Sequence changes in a minibinder against an ImmA/IrrE family metallo-endopeptidase

The target is an ImmA/IrrE family metallo-endopeptidase from Microbacteriaceae, possibly one domain of the full protein. Its sequence is: MDVRMHAKFNAEGVLEAHWDGTLPVDPAVIASRVGVEVFNAQLGNDVYGILQRKLGGRPQIFLDHDQPVNRWRFSCAHELGHYIDRSARLDEEIEYIERRSDANRFSNDEVFANEFAGNLLMPEADIRARAAAGMSAYELAQTFGVSLDAVLYRKKILGLD

The site centres on target strands that expose hydrophobic side chains among polar ones. Everything said here about binding, structures and outcomes alike, is computed rather than measured. The starting 63-residue minibinder is: MDERLLEFLEPFARWREGKNEEERERIEREIERELGSRGVRIRADGDSWWLEFDDDELRIELV

Backbone model:
Amino acid sequence: MDVRMHAKFNAEGVLEAHWDGTLPVDPAVIASRVGVEVFNAQLGNDVYGILQRKLGGRPQIFLDHDQPVNRWRFSCAHELGHYIDRSARLDEEIEYIERRSDANRFSNDEVFANEFAGNLLMPEADIRARAAAGMSAYELAQTFGVSLDAVLYRKKILGLD
Amino acid sequence: MDERLLEFLEPFARWREGKNEEERERIEREIERELGSRGVRIRADGDSWWLEFDDDELRIELV
């Protein structure tokens, strides 16, 4: 199973376990229910988010407070994806730093996290139904609480463009 | 690009492990002793920190 299918499967499992079915999906609430603490911080102009878990400690997501709200939501879901991908290795510390300038965004880890975030925030059945009902990309972005670019990418992946 | 806050995330995690207010105050004092020579002061406010530098102030806040 390729990394995109693993990300999809895991996001769907997290939604089944922790999502109350309301839109937009609240990634910070989902993270909390998974056992992950979420913080706002001033991380500077180059850092979107950080995931850390010290040995024996609680996993923590730190998000740059000054980013636009829809990017904040995506960054939260993205870092949660890293946690879901790595959480079973309790004998390892976790540290991910997501930089705007990072050249490593095509690694399997980053592909997983991005695909996880898209699947978490825009559940396939819900976005397919609304696209079939004729909602514009702008209306979808508002409904799911994501950027227009995120909707356009999601529609491309799902063959809805 | 001000990345000073990044070095305080590990101390913040240690502070978050405190089980009650008394333990967190002890950990906070320990962290200030470790980091105070860098010209930083830490002010806890609930589940949040303010990091006060000579001419700047940064925050870590529970969502």
């Amino acid at each position: 199973m390729d990394v995109r299918m693993h990300a999809k499967f895991n996001a769907e499992g997290v939604l089944e376990a922790h999502w109350d079915g309301t839109l937009p999906v609240d990634p910070a609430v989902i993270a909390s229910r998974v056992g992950v603490e979420v913080f706002n911080a001033q991380l500077g102009n180059d850092v979107y988010g950080i995931l850390q878990r010290k040995l024996g400690g609680r996993p923590q997501i730190f998000l740059d407070h000054d980013q636009p709200v829809n990017r904040w939501r995506f960054s939260c879901a993205h870092e949660l994806g890293h946690y879901i991908d790595r959480s079973a290795r309790l004998d390892e510390e976790i540290e991910y730093i997501e930089r705007r300038s990072d050249a490593n965004r095509f690694s399997n880890d980053e592909v997983f996290a991005n695909e996880f975030a898209g699947n978490l925030l825009m559940p396939e059945a819900d976005i397919r139904a609304r696209a079939a009902a004729g909602m514009s990309a702008y209306e979808l972005a508002q409904t799911f609480g994501v950027s227009l670019d995120a909707v356009l990418y999601r529609k491309k992946i799902l063959g809805l463009d | 690009m001000d990345e000073r806050l990044l070095e305080f995330l590990e101390p913040f995690a240690r502070w978050r492990e405190g089980k009650n207010e008394e333990e967190r105050e002890r950990i906070e004092r320990e962290i200030e002793r470790e980091l105070g020579s860098r010209g930083v002061r830490i002010r806890a406010d609930g589940d949040s920190w303010w990091l006060e530098f000579d001419d700047d102030e940064l925050r870590i806040e529970l969502v």

Target residues are labelled as such, and all others belong to the binder. The binder's first helix and third strand cover target F39, I50 and F62, while E61 and V63 pair backbone to backbone with target N40 and V38. Each mutant is made from, and compared with, the incumbent, the best design so far.

The first mutant is R16→T/L58→R. In the helix, R16 forms a salt bridge with target E37 and lies against target F39, near the like charge of target R58. L58, in the third strand, touches target Q42. Under these changes, predicted binding is far worse. No reliable pose emerges, and neither change can be blamed individually.

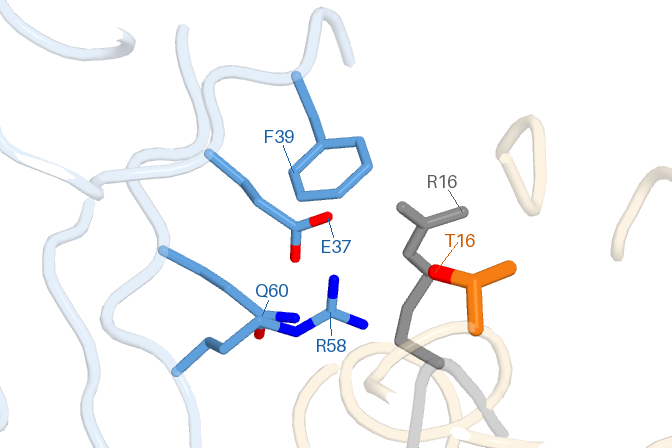
R16→T near target E37, F39, R58 and Q60, with the old side chain gray, the new one orange and target residues blue. In every panel, a dashed line is a polar contact in that particular model; a bond that most other predictions lack is treated as absent in the text.

M1→V alters the N-terminal residue, which has no steady target contact. The sequence containing it is predicted to bind more tightly and becomes the incumbent. V1 rests against target L43 and V47, and its backbone hydrogen-bonds to target D46, suggesting that the compact hydrophobic residue anchors the terminus. Elsewhere, E17 gains contact with target G57 and a salt bridge with target R58, while E3 loses its bridge to target R99.

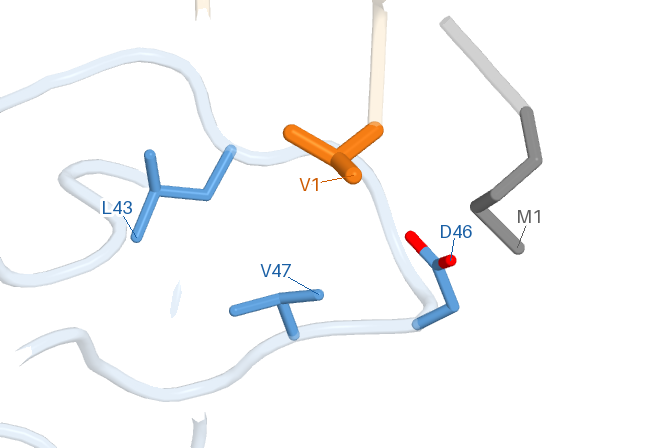
M1→V with target L43, D46 and V47.

E17→L replaces a helix glutamate that touches target G57 and engages target R58 through both a salt bridge and a hydrogen bond to its backbone. The modelled binder is looser than the incumbent. Leucine only grazes target L55, G56 and G57, and R16 loses its backbone hydrogen bond to target R58. This target loop probably prefers a hydrogen-bonding partner.

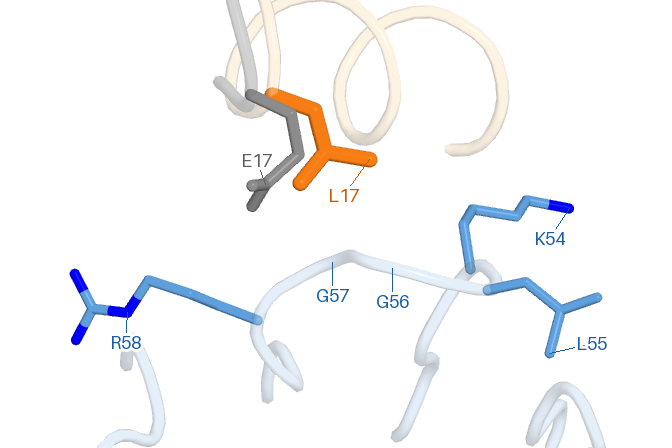
E17→L beside target residues K54 to R58.

L5→V/L62→P changes a helix residue that brushes target Q42 and L43 and a strand residue lying on target F39. Under this pair, computed binding is far worse. Both positions keep those contacts, but V1, R16 and E17 each lose an interaction. Proline lacks an amide hydrogen and may distort the strand, although its effect is not isolated.

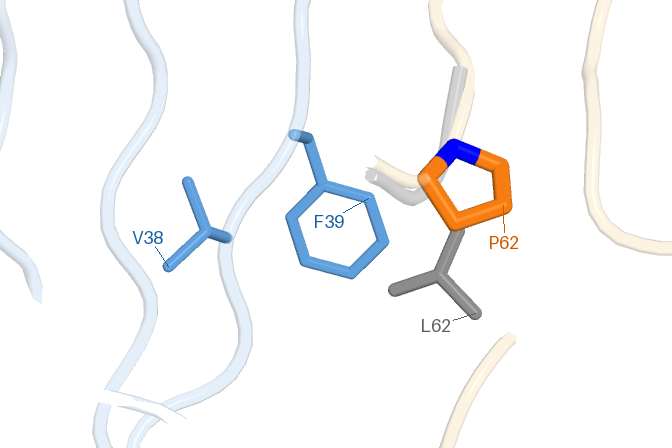
L62→P with target V38 and F39.

L9→V shortens a helix residue that sits against target I50 and F62 and hydrogen-bonds through its backbone to target Q52. The resulting sequence is predicted to bind far more loosely, and it cannot be placed with confidence. Valine probably lacks the reach to cover this hydrophobic patch, and it also suits helices less well.

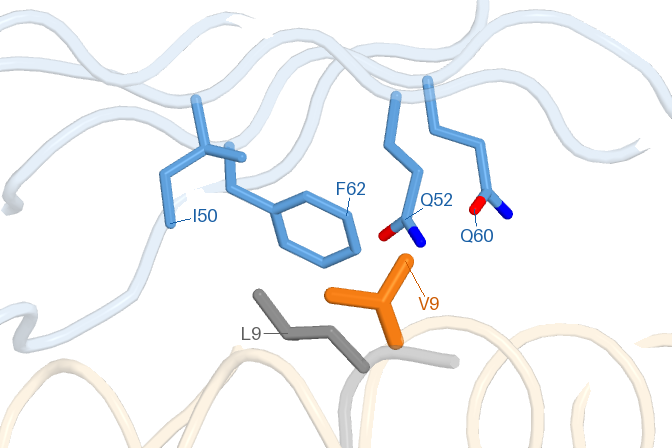
L9→V with target I50, Q52, Q60 and F62.

L62→Y puts an aromatic ring where leucine meets target F39. The binder is expected to be looser than the incumbent. Tyrosine still touches target F39, and L5 gains contact with target Q42, but E17 leaves target G57. These small shifts do not clearly explain the decline.

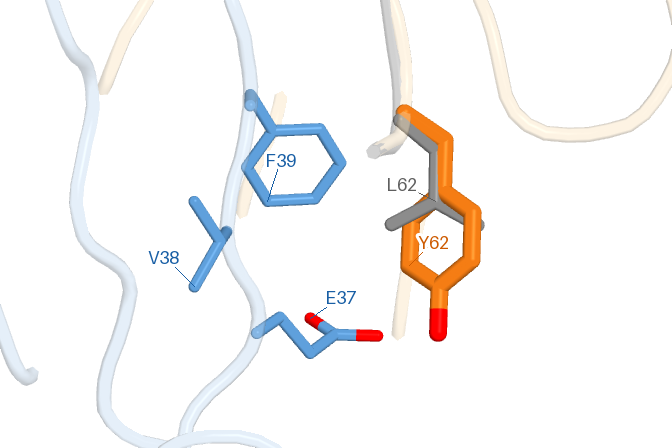
L62→Y with target E37, V38 and F39.

E10→A trims a helix glutamate that lies against target K54. Under this change, predicted binding is worse. Alanine scarcely reaches target Q52 and K54, and both R16 and E17 lose hydrogen bonds to target R58. A longer, acidic side chain beside the lysine may help hold the helix against this loop.

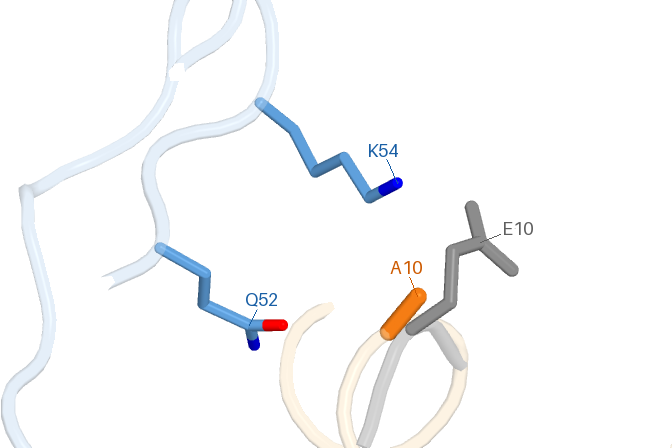
E10→A with target Q52 and K54.

I60→V/L62→Y alters two strand residues that touch target F39, with I60 also reaching target F62. This sequence is predicted to bind far more loosely and has no dependable pose. Because L62→Y alone costs less, the shorter side chain at position 60 probably adds to the loss by covering the aromatic rings less fully.

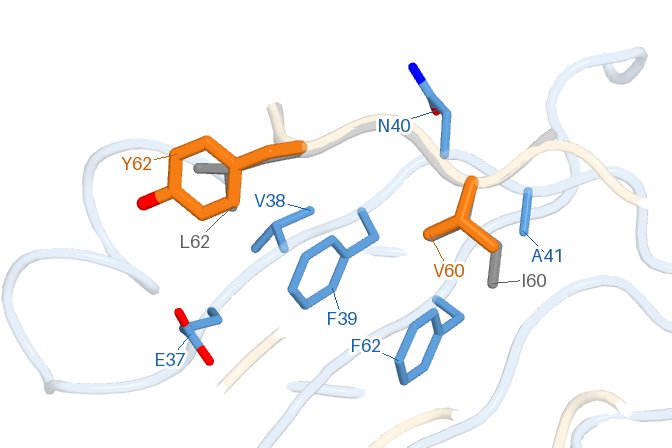
I60→V/L62→Y with target E37 to A41 and target F62.

F12→Y/R16→E adds a hydroxyl to the helix phenylalanine lying on target F39 and F62, and reverses the charge paired with target E37. The modelled binder is far looser than the incumbent, with an uncertain placement. Burial of the hydroxyl and repulsion from target E37 are both plausible causes, and this mutant does not separate them.

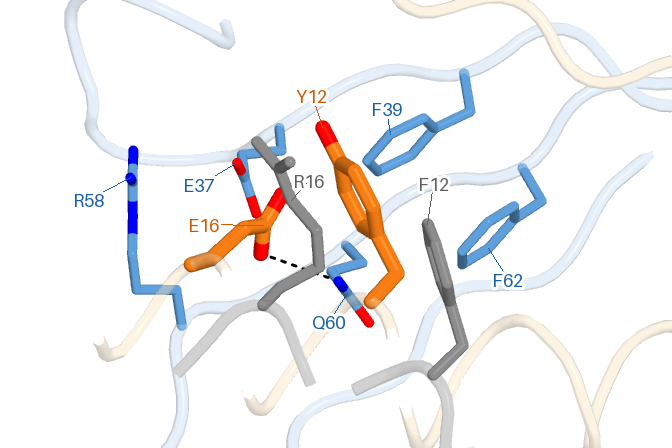
F12→Y/R16→E with target E37, F39, R58, Q60 and F62.

R16→A removes the arginine that pairs with target E37 and whose backbone hydrogen-bonds to target R58. Under this change, computed binding is far worse. Alanine only skims target F39, and E17 loses its hydrogen bond to the backbone of target R58. Position 16 appears to need some polar link to the target, which a methyl group cannot supply.

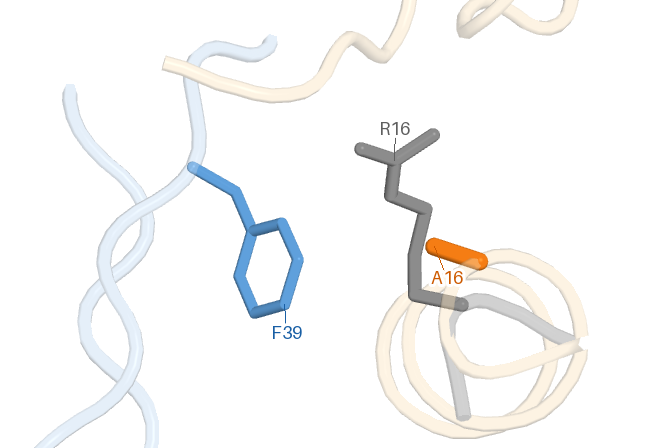
R16→A with target F39.

L6→G removes a helix side chain that, in the incumbent, only lightly touches target I50. The sequence containing it is predicted to bind far more loosely, without a reliable pose. So slight a contact hardly explains the loss, and the flexibility of glycine may instead destabilize the helix.

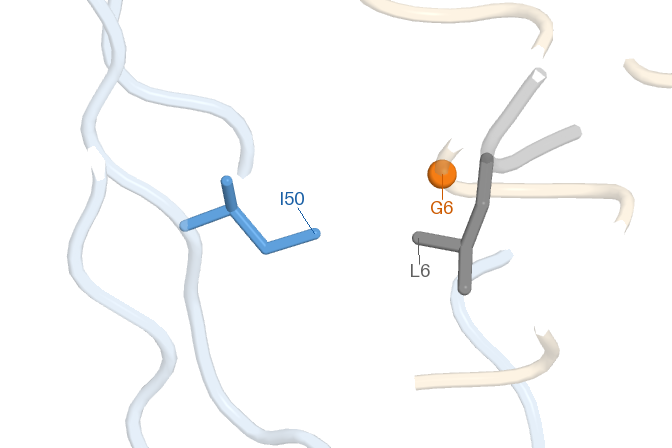
L6→G with target I50.

I60→V/L62→F again changes the strand pair that covers target F39 and, through I60, target F62. The binder is expected to be far looser than the incumbent, and its position is unresolved. Phenylalanine fares like tyrosine in this pairing, which points to side-chain fit rather than the hydroxyl.

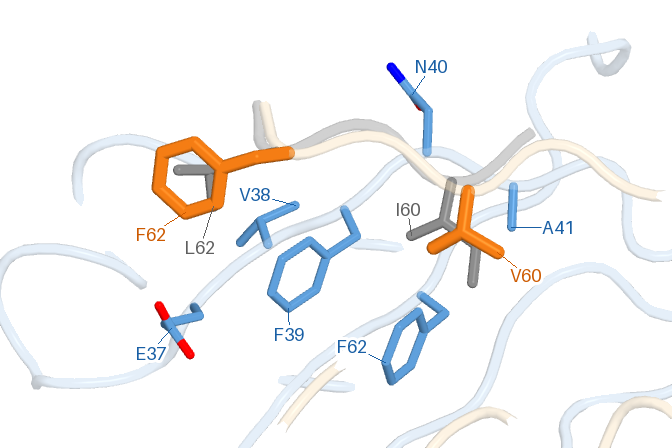
I60→V/L62→F with target E37 to A41 and target F62.

V1→R/E61→S replaces the valine resting on target L43 and V47 and the strand residue paired with the backbone of target N40. Under these changes, predicted binding is far worse, and no trustworthy pose results. Arginine may fit the hydrophobic spot poorly, whereas serine could in principle keep the backbone bond, but neither is tested alone.

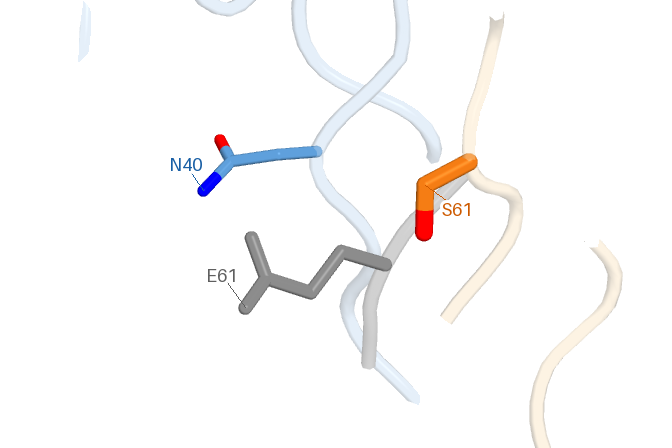
E61→S with target N40.

A13→S adds a hydroxyl to a helix residue in marginal contact with target Q52, K54 and Q60. This sequence is predicted to bind far more loosely and cannot be placed reliably. The earlier contacts do not account for this, though serine may weaken the helix or bury an unpaired polar group.

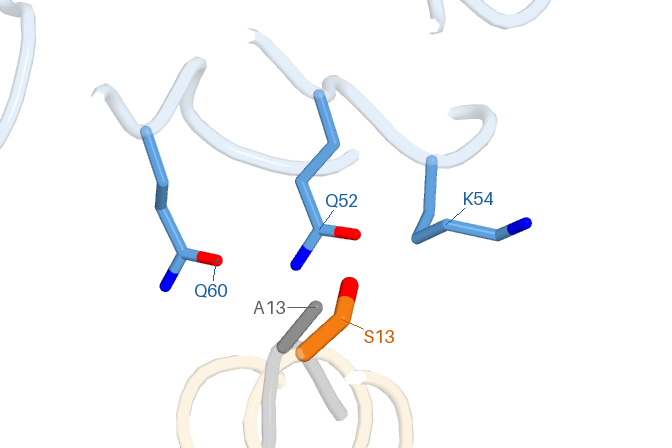
A13→S with target Q52, K54 and Q60.

F12→L/V63→S replaces the ring lying on target F39 and F62, along with the terminal valine that touches target V38, F39, N40 and W72. The modelled binder is far looser than the incumbent and lacks a convincing pose. Both changes reduce hydrophobic surface, so either or both could be responsible.

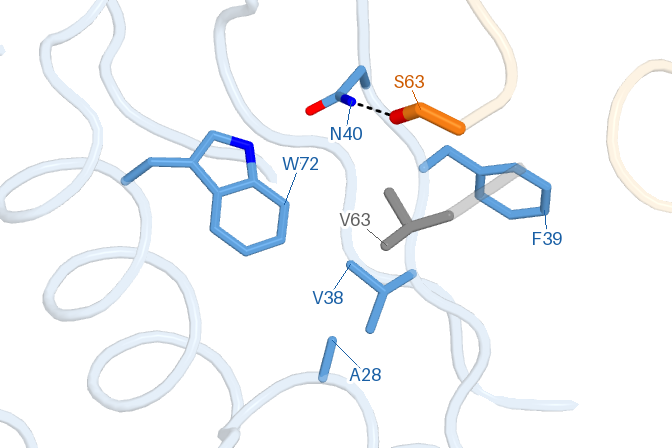
V63→S with target A28, V38, F39, N40 and W72.

L9→A cuts back the leucine that meets target I50 and F62. Under this change, computed binding is far worse. Alanine still touches target F62, but its backbone now bonds to target Q60 instead of target Q52. V1 and L6 take up contact with target I50, while F12 leaves target F62. As with valine, the side chain seems too short, and the helix appears to shift in response.

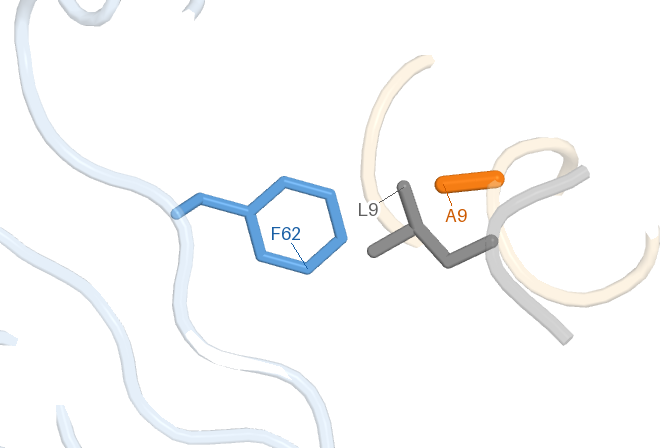
L9→A with target F62.

R16→T/E17→N puts neutral polar residues in place of the two that form salt bridges with target E37 and R58, respectively. The sequence containing them is predicted to bind far more tightly and becomes the incumbent. Both bridges disappear, but T16 hydrogen-bonds to target Q60 and keeps the backbone bond to target R58. N17 still touches target G57 and bonds to the backbone of target R58. F12 gains contact with target Q60, while V63 loses contact with target N40.

Shorter side chains may seat the helix better while relieving repulsion between R16 and target R58. Neither change is isolated, but the first mutant also carried R16→T, so its loss probably reflects L58→R or a dependence of T16 on N17.

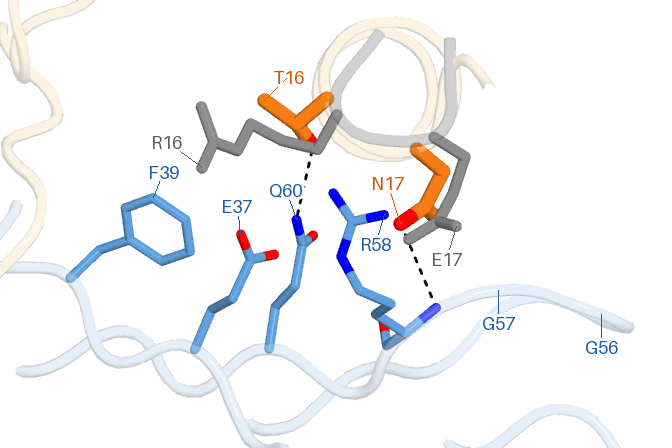
R16→T/E17→N with target E37, F39, G56, G57, R58 and Q60.

L5→I/L62→R changes the helix leucine that grazes target A41, Q42 and L43 and the strand leucine on target F39. The binder is expected to be far looser than the new incumbent. I5 settles against target L43, and R62 adds a salt bridge to target E37 while still touching target F39. However, V1 leaves target L43 and F12 leaves target Q60. The new contacts may displace more useful ones, though neither change can be singled out.

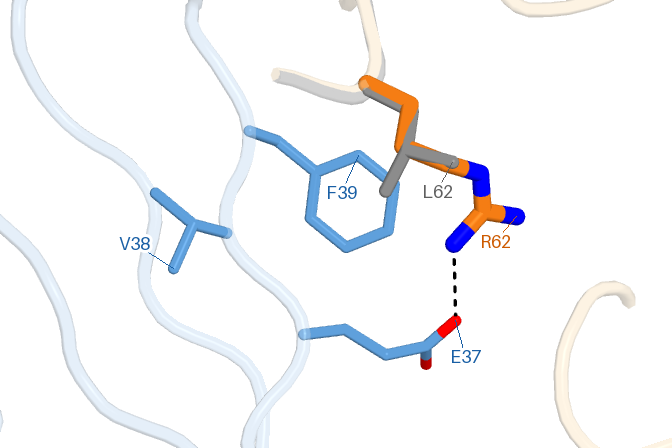
L62→R with target E37, V38 and F39.

The best design overall carries M1→V/R16→T/E17→N. It is predicted to bind far better than the starting design, with a confidently modelled interface. Its sequence is: VDERLLEFLEPFARWTNGKNEEERERIEREIERELGSRGVRIRADGDSWWLEFDDDELRIELV

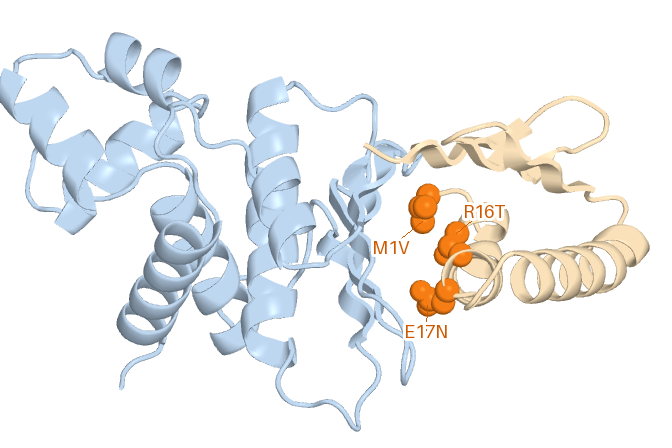
The final complex, with the target pale blue, the binder pale orange and side chains that differ from the start as orange spheres.

The predictions favor a binder that covers target F39, I50 and F62 with substantial hydrophobic side chains, here L9, F12, I60 and L62, with W49 also touching target F39. The evidence is most direct for leucine at positions 9 and 62. Alongside this core, the favored design pairs the backbones of E61 and V63 with the target strand and sets a compact valine at position 1 against target L43 and V47. Toward target K54 to Q60, the predictions favor glutamate at 10, alanine at 13, and the neutral hydrogen-bonding pair of threonine and asparagine at 16 and 17.

They disfavor shortening L9, glycine at 6, serine at 13, alanine at 10 or 16, leucine at 17 and tyrosine at 62. Close hydrophobic fit and well-placed hydrogen bonds appear to matter more at this site than additional salt bridges.